# Mutations in a thioredoxin minibinder

The target is thioredoxin from Actinomycetota.

Target sequence: MPQCAACHQPLPWVADATDGDFAAVAERSKLPVIVDLWAPWCGPCRMVSPILENLARTYAGRVKLVKVNVDESPGLSRRFNAQSIPTLLLLRDGKVVDRQIGAAPESALKRWLDSALAA

Starting binder sequence: NEKFKRDFRKNFEESLKYLKEHGMKDKYERHKKAAEELLENYPEAKEELLKFMEEVYEKYFGN

A model of the two together, with the target as the first chain:
């Protein structure tokens, strides 16, 4: 069961993935998945990640956030063309159904996610 | 807007510090590109923050 931040960590709906486990962590998820393609050296990624974690909590476990460090997963980086980071993907039933390229203000990220989840 | 500028400055400098501490200067161009793309959403701050980015680069990699 997904847990909110008030219950300590949102661990069940926030996960890391790599080339080796992305299928299990993200593609086989029953929830829609936001994939956050990031790297430690990326300043805008540092601004976006907390926003995404908070948004995932706001949806009360209706979405799963999966974070992929592109330096550790070159296969996923190539597969999703992660030359521009951060890049956010929306997956449903293992398929990419939407993409947000680049960092954006919190209001824009929320609108993007609200619209994508309403569909 | 002033909150965005403060957050941008903090995160950009922390990222360059990370690059220097880990010997990852070769990642600066991708980092710079990502930062420039974010600034397209903030045209009023773009010139100011681009200048800041040059100053911080010189601080950490200028020698």
């Amino acid at each position: 069961m997904p847990q909110c931040a008030a219950c300590h960590q949102p661990l069940p709906w926030v996960a890391d993935a790599t080339d080796g486990d992305f299928a299990a962590v993200a593609e086989r998820s029953k929830l829609p998945v936001i994939v956050d393609l990031w790297a430690p050296w990326c300043g805008p990624c540092r601004m976006v990640s907390p926003i995404l974690e908070n948004l995932a909590r706001t949806y009360a476990g209706r979405v799963k956030l999966v974070k992929v460090n592109v330096d550790e997963s070159p296969g996923l980086s190539r597969r999703f063309n992660a030359q521009s980071i951060p890049t956010l993907l929306l997956l449903r039933d293992g398929k990419v159904v939407d993409r947000q390229i680049g960092a954006a203000p919190e209001s824009a990220l929320k609108r993007w996610l609200d619209s994508a989840l309403a569909a | 807007n002033e909150k965005f500028k403060r957050d941008f400055r903090k995160n950009f400098e922390e990222s360059l510090k990370y690059l220097k501490e880990h010997g990852m200067k070769d990642k600066y161009e991708r980092h710079k590109k990502a930062a420039e793309e974010l600034l397209e959403n903030y045209p009023e701050a773009k010139e100011e923050l681009l200048k800041f980015m040059e100053e911080v680069y010189e601080k950490y990699f200028g020698n």

All structures and binding effects described here are computed, not measured in a laboratory.

## 1. Arg30Met and Ala34Glu

Problem: The starting design is the first incumbent, the best design so far. How does a mutant with Arg30Met and Ala34Glu, both in helix 2, compare?

Solution: It is predicted to bind worse. Binder Arg30 lies against target Trp41 and hydrogen-bonds to the backbone of target Ala82, while Ala34 rests on target Pro44. The mutant has no reliable pose. Methionine cannot donate that hydrogen bond, and glutamate may crowd the proline, so either could be responsible.

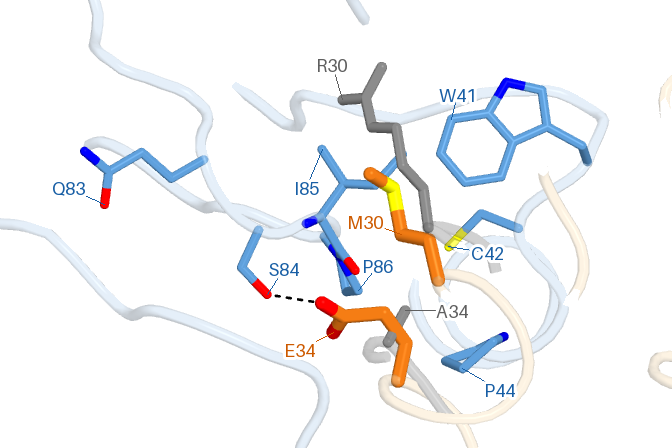
Arg30Met and Ala34Glu, with old side chains gray, new ones orange, and target residues including Trp41 and Pro44 blue. Each close-up shows one of several predicted models, with close polar atoms joined by dashes; the discussion ignores those that don't recur across predictions.

## 2. Tyr18Arg

Problem: What does Tyr18Arg, in helix 1, do?

Solution: Computed binding goes down. The binder's tyrosine sits against target Pro40 and Trp41, whereas the mutant cannot be placed with confidence. A flexible, charged arginine is probably a poor substitute for a flat ring beside these cyclic side chains.

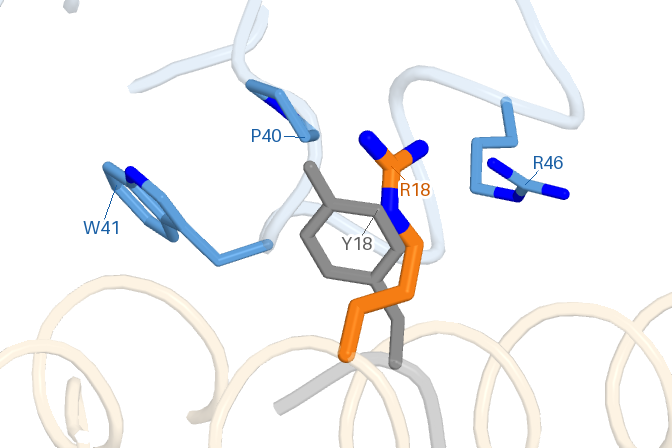
Tyr18Arg with target Pro40, Trp41 and Arg46.

## 3. Lys27Met

Problem: Lys27Met removes a charge from helix 2. How does the mutant fare?

Solution: It is a poorer predicted binder. Lys27 leans on target Trp41, and the mutant's placement is uncertain. Methionine has a similar reach, so the positive charge may matter, perhaps by attracting the electron-rich tryptophan ring.

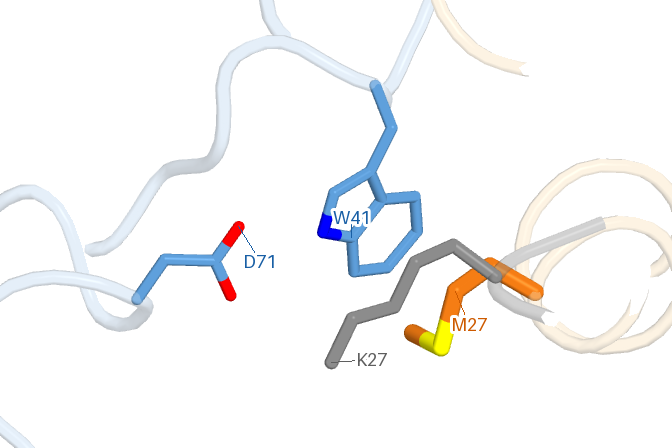
Lys27Met with target Trp41 and Asp71.

## 4. Leu19Pro

Problem: What follows from Leu19Pro in helix 1?

Solution: The mutation is predicted to weaken binding. Leu19 gives target Trp41 a nonpolar partner, and no dependable complex emerges with proline. Lacking a backbone amide hydrogen, proline may distort the helix as well as give up leucine's reach.

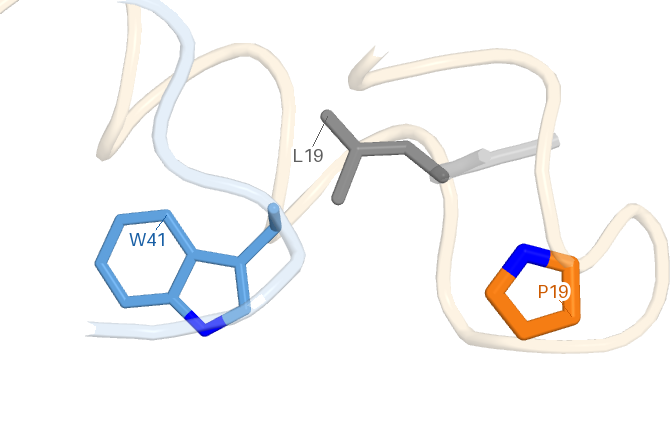
Leu19Pro, superimposed on the incumbent's pose, with target Trp41.

## 5. Asp7Phe and Lys27Leu

Problem: How do Asp7Phe in helix 1 and Lys27Leu in helix 2 perform together?

Solution: The mutant is less likely to bind, by the model. Asp7 only grazes target Met47, while Lys27 meets target Trp41; the new side chains cannot be located reliably. The result fits a need for lysine at 27, but phenylalanine could also contribute.

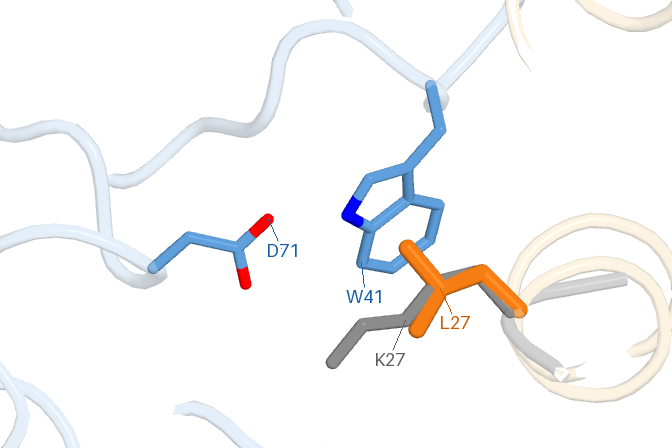
Lys27Leu, overlaid on the incumbent's pose, with target Trp41 and Asp71.

## 6. Tyr18Gln

Problem: Tyr18Gln puts a neutral amide in helix 1. What is the effect?

Solution: The mutant is predicted to bind worse. It gives up the ring that meets target Pro40 and Trp41, and its binding arrangement is unclear. Since arginine also falls short, the shared cause is probably the missing aromatic surface.

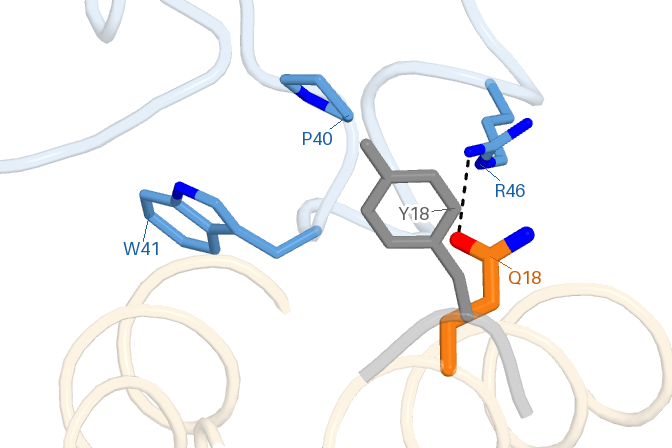
Tyr18Gln with target Pro40, Trp41 and Arg46.

## 7. Ala35Trp

Problem: What happens when Ala35Trp adds bulk to helix 2?

Solution: Computed binding stays about the same, and the starting design remains the incumbent. Alanine scarcely reaches target Pro44, whereas tryptophan covers target Gly43, Pro44 and Met47. However, binder Asn11 loses touch with Gly43, and binder Ser15 loses its hydrogen bonds to the Gly43 backbone and target Arg46. The gains and losses appear to cancel.

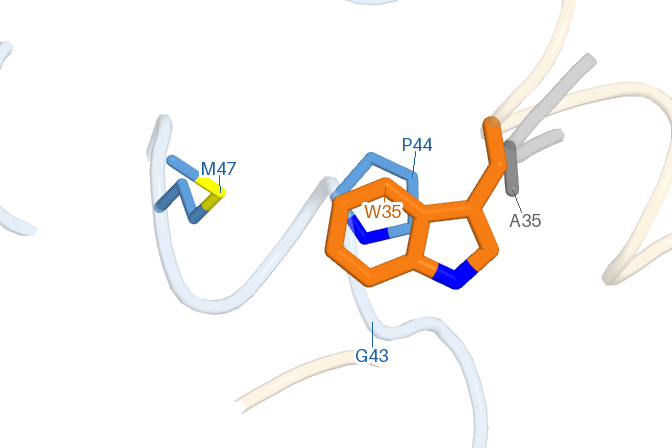
Ala35Trp with target Gly43, Pro44 and Met47.

## 8. Asn41Tyr

Problem: How does Asn41Tyr, at the end of the binder's helix 2, compare?

Solution: It is predicted to bind better and becomes the incumbent. Asparagine contacts target Pro105; tyrosine keeps that contact and extends to target Ala104. Its broad ring probably covers this nonpolar patch more effectively than a small polar amide.

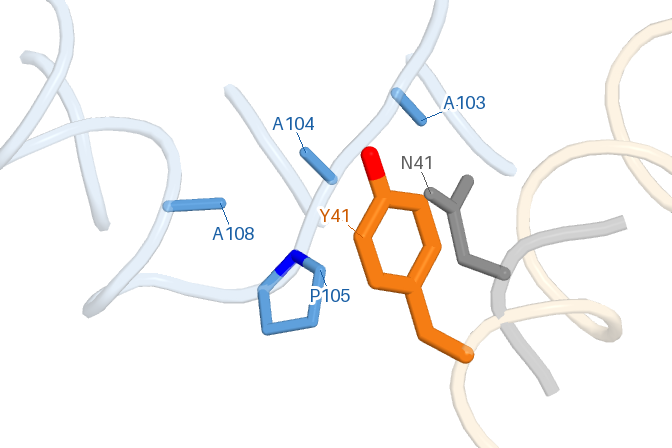
Asn41Tyr with target Ala103, Ala104, Pro105 and Ala108.

## 9. Leu19Tyr and Lys27Ile

Problem: With Tyr41 in the binder, what do Leu19Tyr in helix 1 and Lys27Ile in helix 2 do?

Solution: Computed binding goes down sharply. Both original residues touch target Trp41, and the mutant yields no trustworthy pose. Tyrosine may be too bulky, while isoleucine lacks lysine's length and charge, but their shares of the loss cannot be separated.

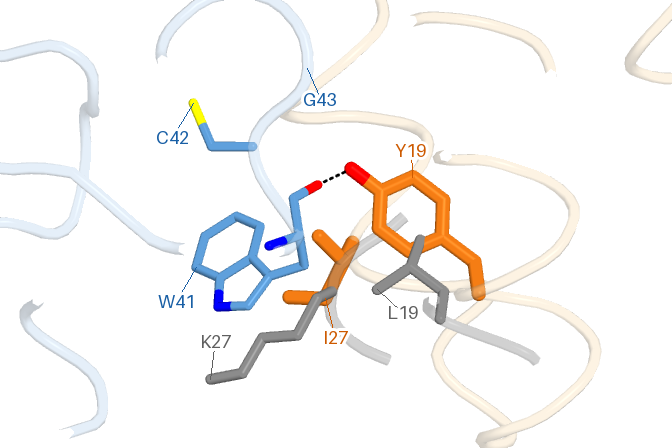
Leu19Tyr and Lys27Ile with target Trp41, Cys42 and Gly43.

## 10. Asn11Glu

Problem: Asn11Glu introduces a negative charge in helix 1. What is the outcome?

Solution: Predicted binding is essentially unchanged, so the incumbent stays. Glutamate retains asparagine's contacts with target Gly43, Arg46 and Met47 and adds a salt bridge to Arg46. Meanwhile, that arginine loses its salt bridge with binder Glu14 and its hydrogen bond with binder Ser15. It seems merely to exchange partners.

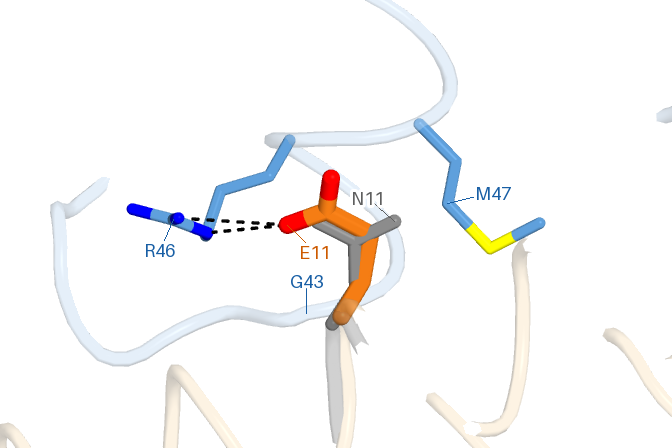
Asn11Glu with target Gly43, Arg46 and Met47.

## 11. His31Phe and Asn63Gln

Problem: How does a mutant with His31Phe in helix 2 and Asn63Gln at the C-terminus fare?

Solution: It is about as likely to bind, by the model, and is not kept. His31 touches target Trp41 and Cys42 and hydrogen-bonds to the backbone of Trp41 and Gly43. Phenylalanine forgoes those bonds but lies along target Trp41 through Pro44, which may compensate. Neither residue at binder position 63 makes lasting contact with the target.

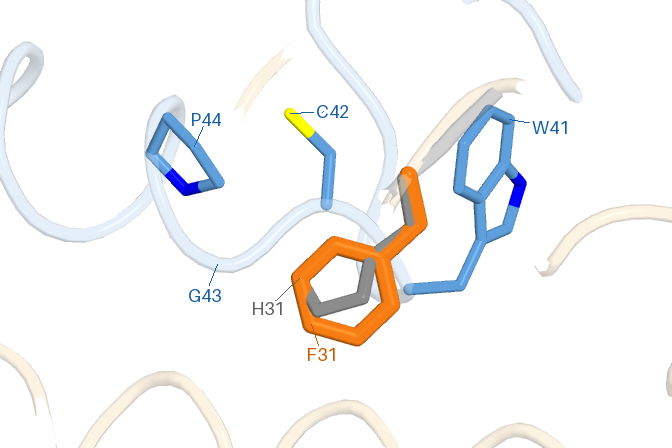
His31Phe with target Trp41, Cys42, Gly43 and Pro44.

## 12. Ala34Thr

Problem: What is the effect of Ala34Thr in helix 2?

Solution: It is predicted to weaken binding. Like alanine, threonine rests on target Pro44, and it adds a hydrogen bond to the backbone of target Ile85. However, binder Ser15 loses its bond to target Arg46. The branched side chain may fit poorly or suit the helix less well, outweighing the new bond.

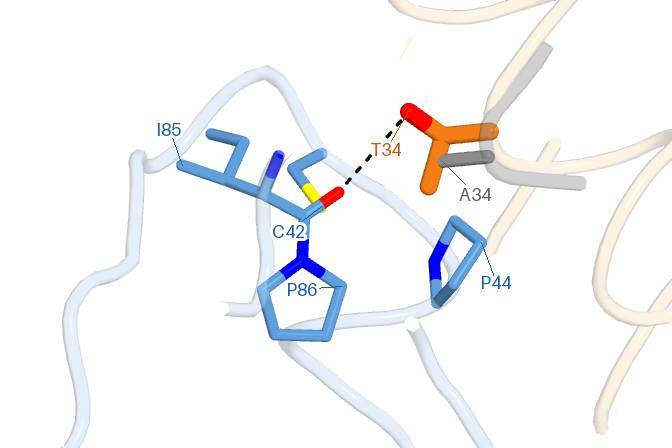
Ala34Thr with target Cys42, Pro44, Ile85 and Pro86.

## 13. Ser15Gly

Problem: Ser15Gly removes a side chain from helix 1. How does the mutant compare?

Solution: It is a better predicted binder and takes over as incumbent. Serine contacts target Trp41 and hydrogen-bonds to target Arg46 and the Gly43 backbone. Glycine only brushes Trp41, and binder His31 loses contact with target Cys42. These contacts do not explain the improvement, though a smaller residue might relieve crowding.

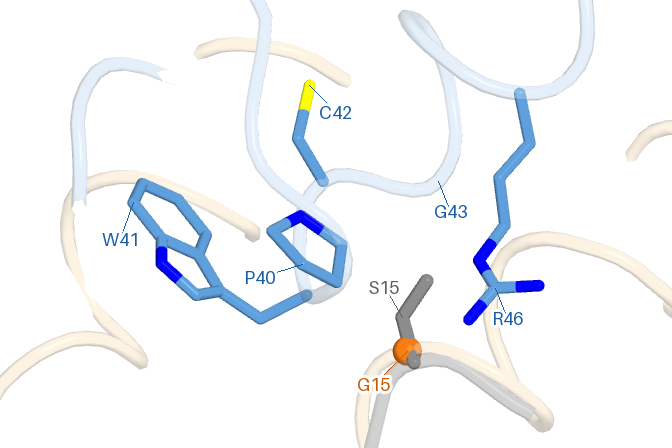
Ser15Gly with target Trp41, Cys42, Gly43 and Arg46.

## 14. Asn11Glu and Leu19Ile

Problem: The incumbent now carries Gly15 and Tyr41. What do Asn11Glu and Leu19Ile, both in helix 1, do to it?

Solution: Computed binding goes up, and both mutations are carried forward. Glu11 preserves the contacts with target Gly43, Arg46 and Met47 and again replaces binder Glu14 as the arginine's salt-bridge partner. Ile19 meets target Trp41, as leucine does.

Asn11Glu alone makes little difference in mutant 10, so isoleucine may fit better. But there is now no Ser15 hydrogen bond for glutamate to disrupt, so neither mutation can be given sole credit.

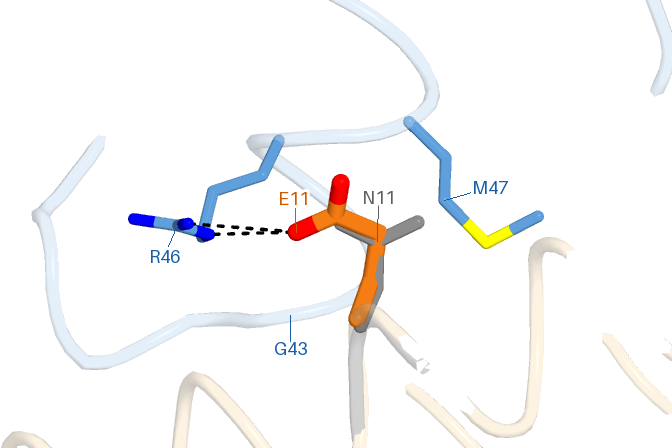
Asn11Glu with target Gly43, Arg46 and Met47.

## 15. Glu37Met

Problem: What results from Glu37Met in helix 2?

Solution: The mutation is predicted to strengthen binding and joins the incumbent. Glutamate makes only glancing contact with target Ser84 and Gly102, whereas methionine settles against target Ile101. A flexible nonpolar chain probably suits this hydrophobic neighbor better than a carboxylate that prefers water.

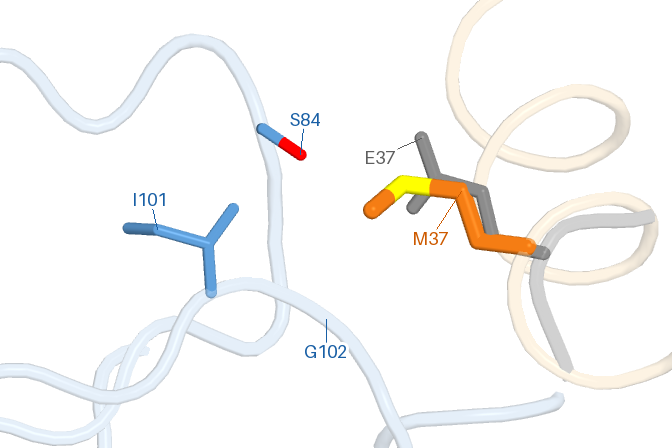
Glu37Met with target Ser84, Ile101 and Gly102.

## 16. Met37His and Tyr41Ile

Problem: How do Met37His and Tyr41Ile, both in helix 2, fare together?

Solution: The mutant is less likely to bind, by the model, and the incumbent stands. His37 gives up methionine's contact with target Ile101 and finds no stable replacement. Ile41 keeps target Pro105 but loses Ala104. Binder Leu38 and Tyr42 also part from Ala104 and Pro105, respectively, although binder Met24 now touches target Trp41. Together, the mutations appear to loosen the end of helix 2 from the target.

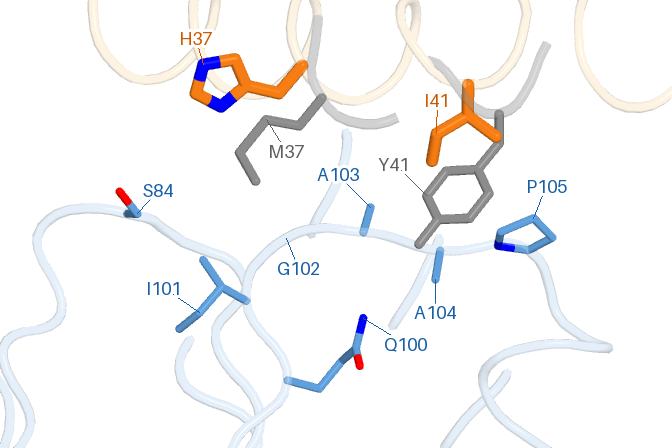
Met37His and Tyr41Ile with target residues including Ile101, Ala104 and Pro105.

## What this target wants from a binder

The best design overall is mutant 15, which combines Asn11Glu, Ser15Gly, Leu19Ile, Glu37Met and Asn41Tyr. It is predicted to bind far better than the starting design, and its interface is modelled with confidence.

Final binder sequence: NEKFKRDFRKEFEEGLKYIKEHGMKDKYERHKKAAEMLLEYYPEAKEELLKFMEEVYEKYFGN

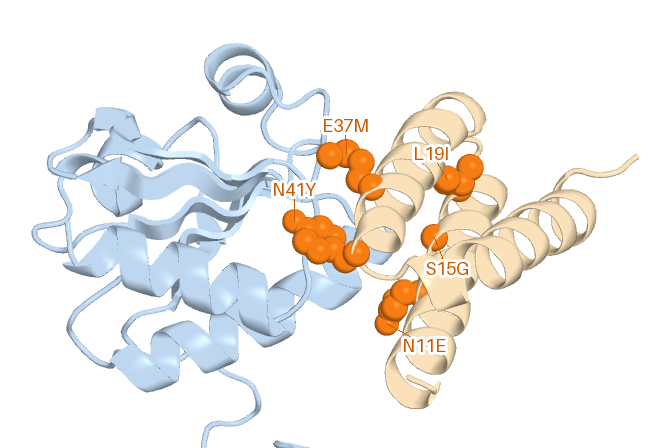
The whole final complex, with the target pale blue, the binder pale orange, and side chains that differ from the start as orange spheres.

The predictions favor a binder that surrounds target Trp41. This calls for an aromatic ring at binder position 18, an aliphatic leucine or isoleucine at 19, and lysine at 27. Binder Arg30 and His31 complete the group and hydrogen-bond to the target's backbone, although phenylalanine appears tolerable at 31.

Around target Gly43 and Pro44, small residues are favored: glycine at binder position 15 and alanine at 34. Nearby, binder Glu11 pairs with target Arg46, though its separate benefit is unproven, and binder Phe4, Phe8 and Leu38 provide nonpolar cover for target Met47.

Along target Ile101 to Pro105, the predictions favor broad hydrophobic contact from methionine at binder position 37 and tyrosine at 41, supported by Leu38 and Tyr42.

They disfavor replacing the ring at 18 with a flexible polar chain, putting proline at 19, making 27 nonpolar, enlarging 34, or pairing histidine at 37 with isoleucine at 41. An added hydrogen bond, salt bridge or large ring does not by itself raise computed binding, so each new contact must be weighed against those it displaces.